# Nanobody mutations against a Methyloceanibacter PepSY domain-containing protein

Target, the PepSY domain-containing protein: MRILITAFALMFAMTTASFATDEALTEEQVEGVQTAIKAMGCTVEDTDIEMEKSGYEAEDVVCEDDVQYDVYLDKDFKVTNKVKED

Starting nanobody: QVQLQESGGGLVQAGGSLRLSCAASGSISDIYLMGWYRQAPGKQRELVAAIIEGRPPTYANSVKGRFTISRDNAANTVYLQMNSLKPEDTAVYYCNVGIIVSPSYQEFYWGQGTQVTVSS

The site centred on the target's Thr80–Lys84 strand, flanked by helical Ala39 and Met40 and by loops bearing Glu64 and Asp76–Val79. The nanobody, numbered sequentially, laid CDR3 along the strand and met the flanks with CDR2 and framework residues. Nothing was measured in a laboratory: all structures and effects came from computational prediction.

Every mutation below was in the nanobody. Each mutant was built on and compared with the current lead, initially the starting sequence.

## 1. Ile52→Met/Arg55→Leu/Gln106→Asn/Phe108→Asn

This mutant was a far poorer predicted binder, with no reliable placement on the target. Arg55 had formed a salt bridge with target Glu64, and Phe108 had rested against target Met40 and Val79–Lys82. Losing either the charge or the ring could have contributed.

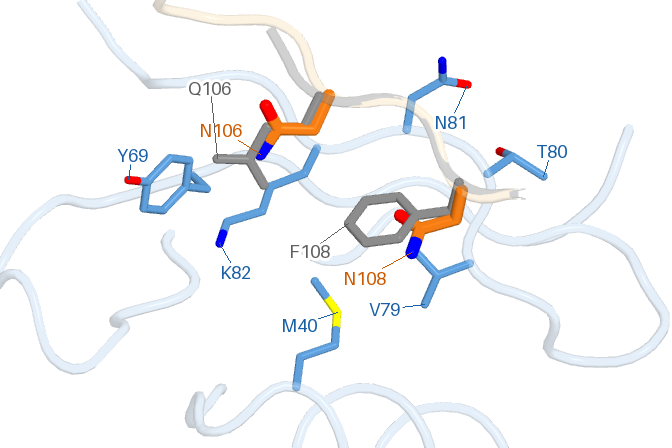
Phe108→Asn and Gln106→Asn overlaid on the earlier pose near target Met40 and Val79–Lys82, with old side chains gray, new ones orange and target residues blue. These views use one predicted model apiece and draw its polar contacts as dashes; only those that persist from model to model count as bonds in the text.

## 2. Leu33→Tyr/Thr58→Arg/Ser104→Glu/Gln106→Val

These mutations were predicted to be strongly beneficial and gave the new lead. Arg58 added hydrogen bonds to the backbone of target Lys38 and Ala39, while Tyr33 grazed Ala39 and Met40. Glu104 and Val106 preserved backbone pairing with target Lys84 and Lys82. Gln106's side-chain bond to Lys82 disappeared, but the nanobody's Tyr32 now bonded to that lysine. No single mutation could be credited.

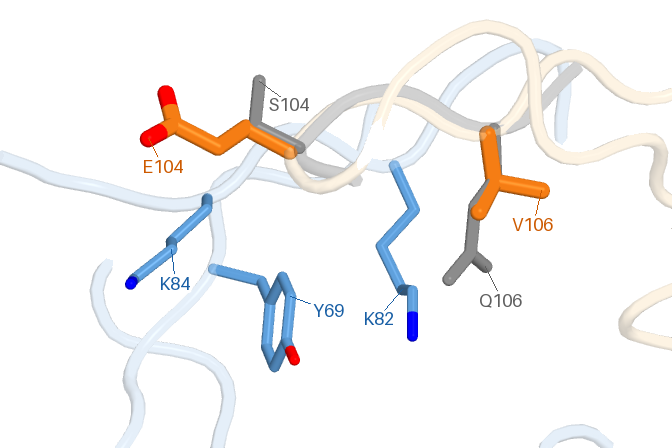
Gln106→Val and Ser104→Glu beside target Lys82 and Lys84.

## 3. Tyr32→Phe/Arg55→Lys/Arg58→Thr/Glu104→Asp

The combination came out far behind in the prediction, its position uncertain. Phe32 lacked the hydroxyl with which tyrosine could bond to target Lys82. Lys55 kept its charge but lacked arginine's branched tip, which may have helped it reach both target Glu64 and Gly41.

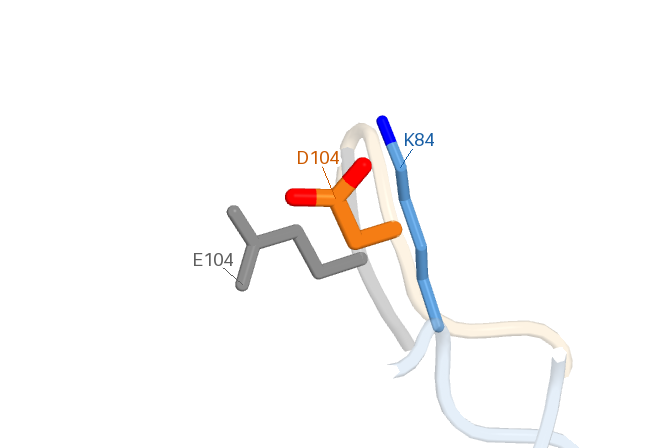
Glu104→Asp beside target Lys84.

## 4. Ile52→Val/Arg55→His/Arg58→Lys/Glu107→Asp

Predicted binding fell sharply, and no dependable complex emerged. Ile52 had leaned against target Met40, which the shorter valine might not reach. Histidine, short and mostly uncharged, was an unlikely replacement for Arg55 in the salt bridge with target Glu64.

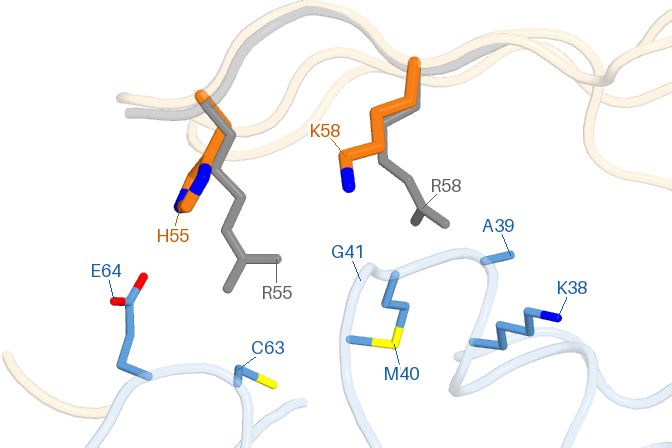
Arg58→Lys and Arg55→His overlaid on the earlier pose near target Lys38–Gly41 and Glu64.

## 5. Tyr32→Asn/Arg58→Gln/Tyr105→Phe/Val106→Gly

This set was expected to hurt badly, leaving the binding mode unresolved. It removed the Tyr32 ring and Val106 side chain that had lain against target Lys82. Glycine's flexibility may also have loosened CDR3's pairing with the target strand.

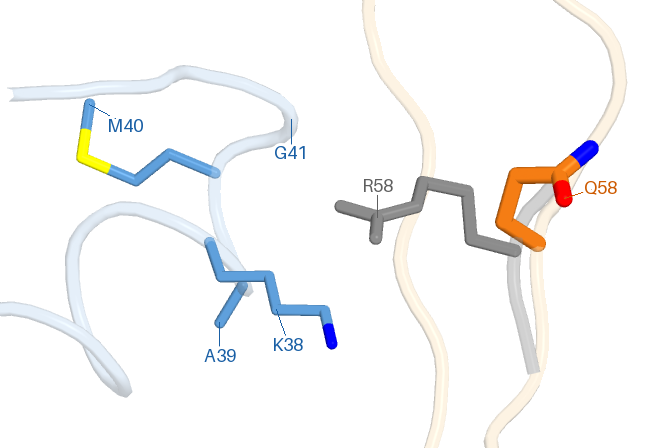
Arg58→Gln overlaid on the earlier pose near target Lys38–Gly41.

## 6. Tyr33→Leu/Arg55→Gly/Glu104→Ser/Val106→Gln

The prediction put this mutant far behind and could not place it reliably. Positions 33, 104 and 106 reverted to their starting residues, while Gly55 left no side chain to pair with target Glu64. Either the reversions or the missing charge might have been responsible.

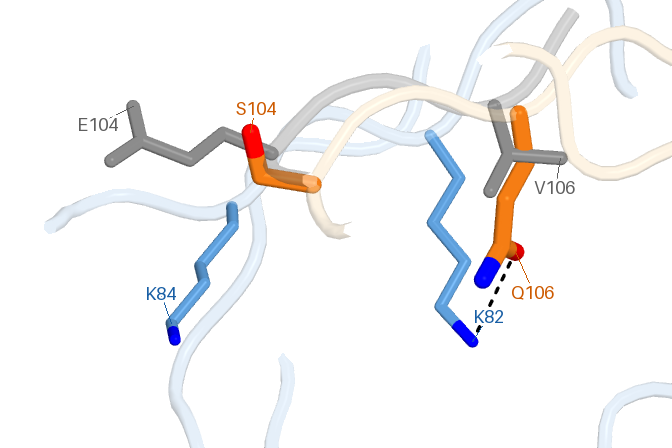
Val106→Gln and Glu104→Ser beside target Lys82 and Lys84.

## 7. Asp30→Gly/Met34→Ala/Glu53→Lys/Tyr105→Gln

This was a better predicted binder and became the lead. Like the tyrosine, Gln105 hydrogen-bonded to target Asn81 and touched Val83, so a ring seemed unnecessary there. The other mutated positions made no lasting target contact. The nanobody's Glu104 no longer sat near the like-charged target Asp86, possibly easing repulsion, but the contacts did not clearly explain the gain.

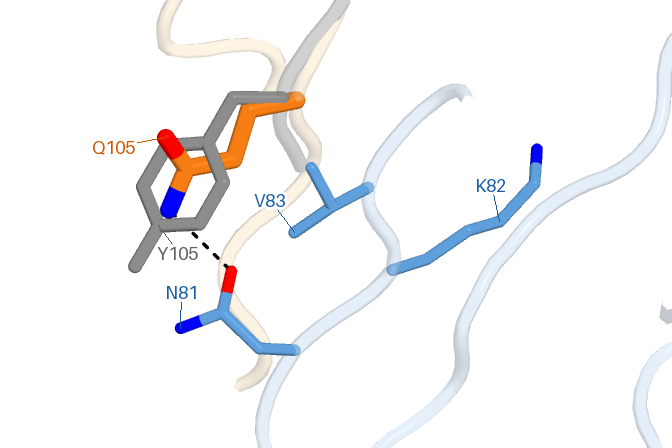
Tyr105→Gln beside target Asn81–Val83.

## 8. Tyr32→Ser/Tyr33→Phe/Arg55→Ile/Val106→Thr

These changes were predicted to be deleterious. Ser32 lost the contact with target Lys82. Ile55 still touched target Glu64 but lost the salt bridge and the bond to Gly41. Phe33 gained contact with target Met40, and Thr106 with Lys82, apparently too little to compensate.

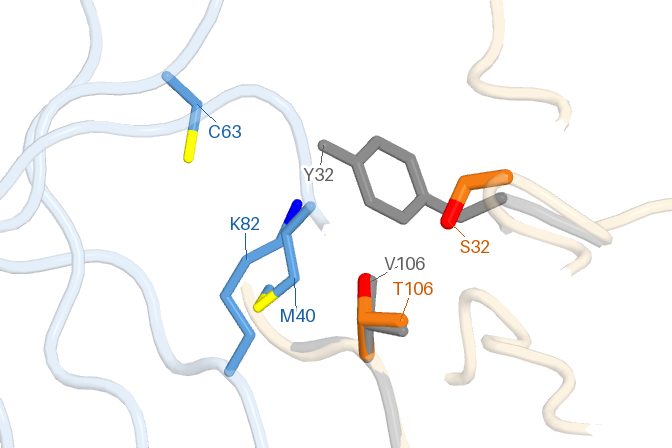
Val106→Thr and Tyr32→Ser with target Met40, Cys63 and Lys82.

## 9. Ile52→Trp/Gly54→Asn/Phe108→Met

A much poorer predicted binder resulted, without a trustworthy pose. Ile52 and Phe108 had both contacted target Met40. Tryptophan may have crowded that spot, while flexible methionine may have fitted less well than a flat ring.

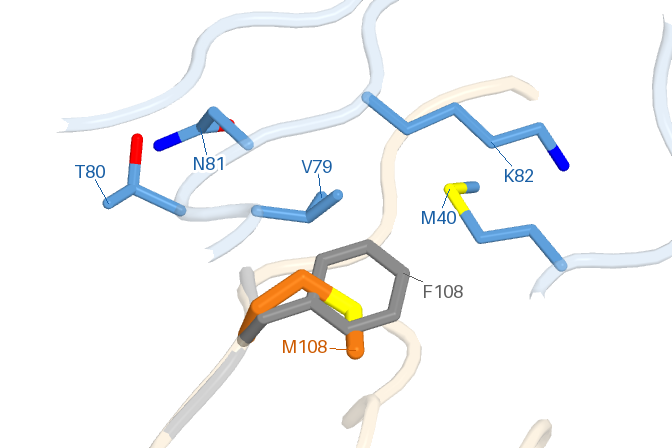
Phe108→Met overlaid on the earlier pose near target Met40 and Val79–Lys82.

## 10. Tyr33→Lys/Ile52→Leu/Arg58→Gly/Glu104→Tyr

This mutant trailed far behind in the prediction, its docking uncertain. Lys33 put a charge where tyrosine had skimmed the nonpolar target Ala39 and Met40, and Leu52 altered the shape facing Met40. Gly58 could not keep arginine's bonds to the target backbone. The individual costs remained unknown.

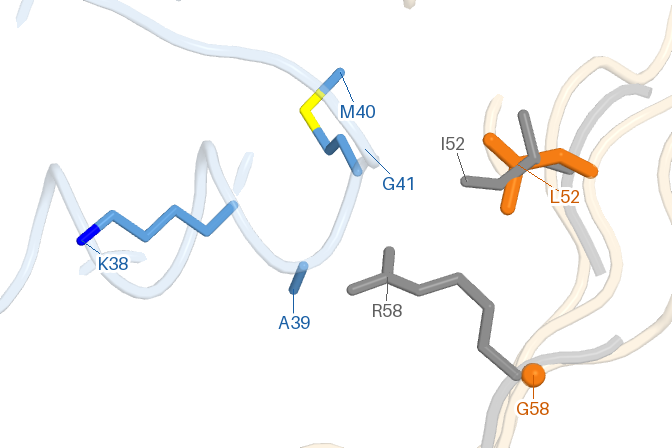
Ile52→Leu and Arg58→Gly overlaid on the earlier pose near target Lys38–Gly41.

## 11. Ile31→Met/Ser102→Thr/Glu107→Asn

The predicted effect was neutral, so the lead stayed. Asn107 bonded to target Asn81, which glutamate had only brushed, but the nanobody's Gln105 lost its own bond to Asn81, a possibly even trade. Positions 31 and 102 stayed clear of the target.

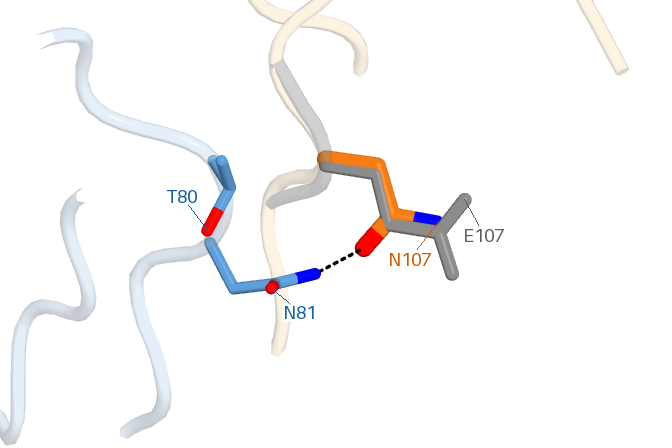
Glu107→Asn beside target Thr80 and Asn81.

## 12. Arg58→Asn/Glu104→Asp/Gln105→Tyr/Val106→Gln

The mutations were predicted to be strongly deleterious, although CDR3 kept its backbone pairing. Asn58 lost the bonds to target Lys38 and Ala39. Gln106 lay against target Lys82, while the unchanged nanobody Tyr32 lost hold of it. Glutamine may have displaced the tyrosine, since the starting design, also carrying Gln106, lacked that contact too.

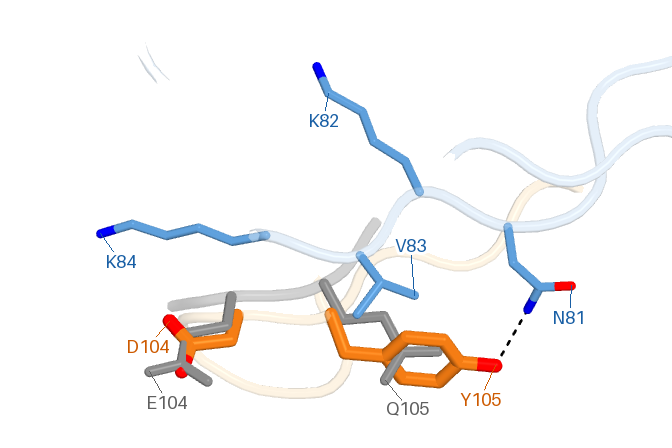
Gln105→Tyr and Glu104→Asp beside target Asn81–Lys84.

## 13. Ile52→Glu/Val106→Tyr/Phe108→Gln

These substitutions were expected to hurt severely, and no credible arrangement was found. Glu52 and Gln108 replaced hydrophobic partners of target Met40 with polar groups, which are costly to bury. Tyr106 may also have crowded target Lys82.

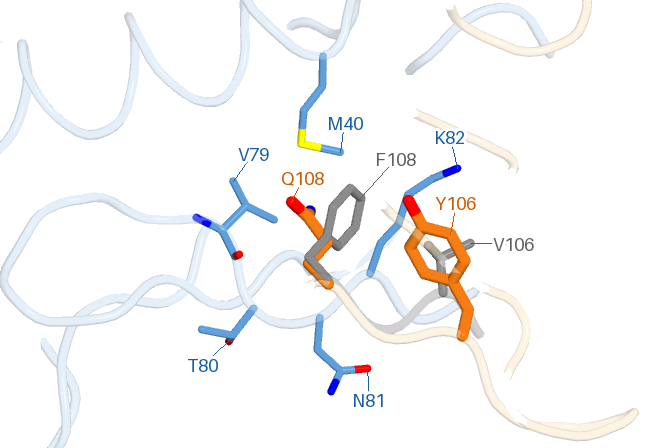
Phe108→Gln and Val106→Tyr overlaid on the earlier pose near target Met40 and Val79–Lys82.

## 14. Tyr32→Arg/Ile52→Asn/Arg55→Gly/Phe108→Tyr

The mutant came out far behind in the prediction and adopted a different pose. Tyr108 left the target strand for Gln34, Lys38 and Asp46, hydrogen-bonding to the last. Arg32 and Asn52 only skimmed target Glu27 and Glu31, and Gly55 made no lasting contact. With several anchors changed, the shift could not be blamed on Tyr108 alone.

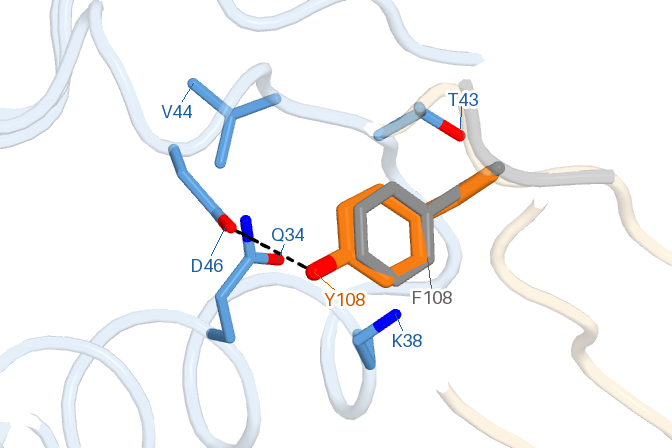
Phe108→Tyr, with the old binder overlaid on the new pose, near target Gln34, Lys38 and Asp46.

## 15. Ile31→Met/Arg58→Val/Ile100→Pro

This combination was predicted to be beneficial and took over as lead. None of the new residues contacted the target steadily, so Arg58's bonds to the target backbone were evidently dispensable. The nanobody's Tyr33 now bonded to the backbone of target Ala39 and pressed against Met40. Pro100 may have stiffened CDR3, though its effect was not isolated.

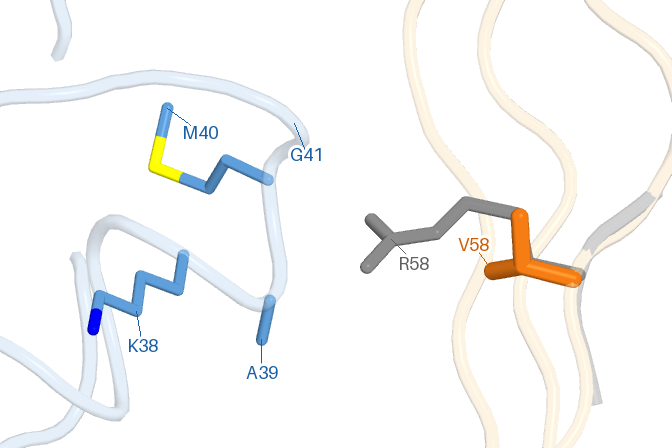
Arg58→Val near target Lys38–Gly41.

## 16. Tyr32→His/Glu107→Val/Phe108→Trp

Predicted binding was much poorer, with no convincing placement. His32 shortened the side chain that had bonded to target Lys82, and Trp108 may have been too large for phenylalanine's place between target Met40 and the strand. Glu107 had made only glancing contact.

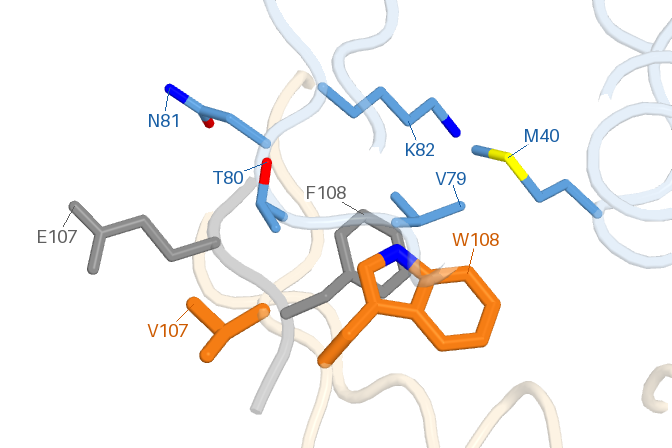
Phe108→Trp and Glu107→Val beside target Met40 and Val79–Lys82.

## The resulting design

Mutant 15, which built on mutants 2 and 7, was the best overall. It was a far better predicted binder than the starting nanobody, with a confidently modelled interface.

Final sequence: QVQLQESGGGLVQAGGSLRLSCAASGSISGMYYAGWYRQAPGKQRELVAAIIKGRPPVYANSVKGRFTISRDNAANTVYLQMNSLKPEDTAVYYCNVGIPVSPEQVEFYWGQGTQVTVSS

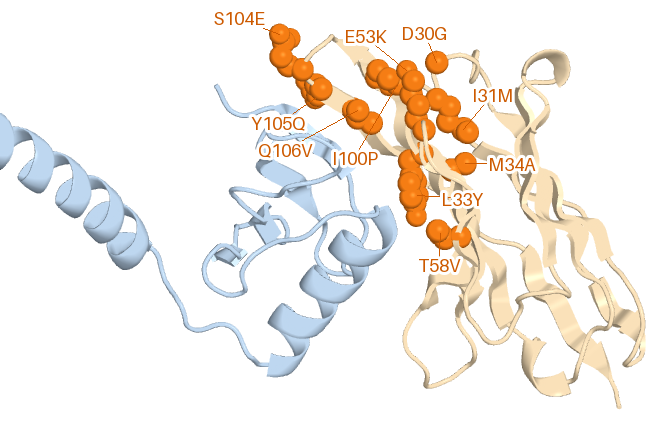
The final complex, with the target pale blue, the nanobody pale orange and side chains differing from the start as orange spheres.

## What the predictions favored

The predictions favored CDR3 pairing its backbone at positions 104, 106 and 108 with target Lys84, Lys82 and Thr80. Compact Val106 accompanied a Tyr32 hydrogen bond to target Lys82, and position 105 suited a hydrogen-bonding partner for target Asn81.

Target Met40 was best met by hydrophobic Ile52, Phe108 and the ring of Tyr33, and target Glu64 by the long, positive Arg55. Framework Tyr37 and Leu47 covered target Ala39, while Arg45 and Trp110 held the Asp76–Val79 loop, though none of these was varied.

The changes to avoid were replacements of nanobody Tyr32, Ile52, Arg55 or Phe108: every mutant carrying one, even a conservative one, was a poorer predicted binder. Because mutations always came in groups, that pattern implicated these positions without establishing the cost of each.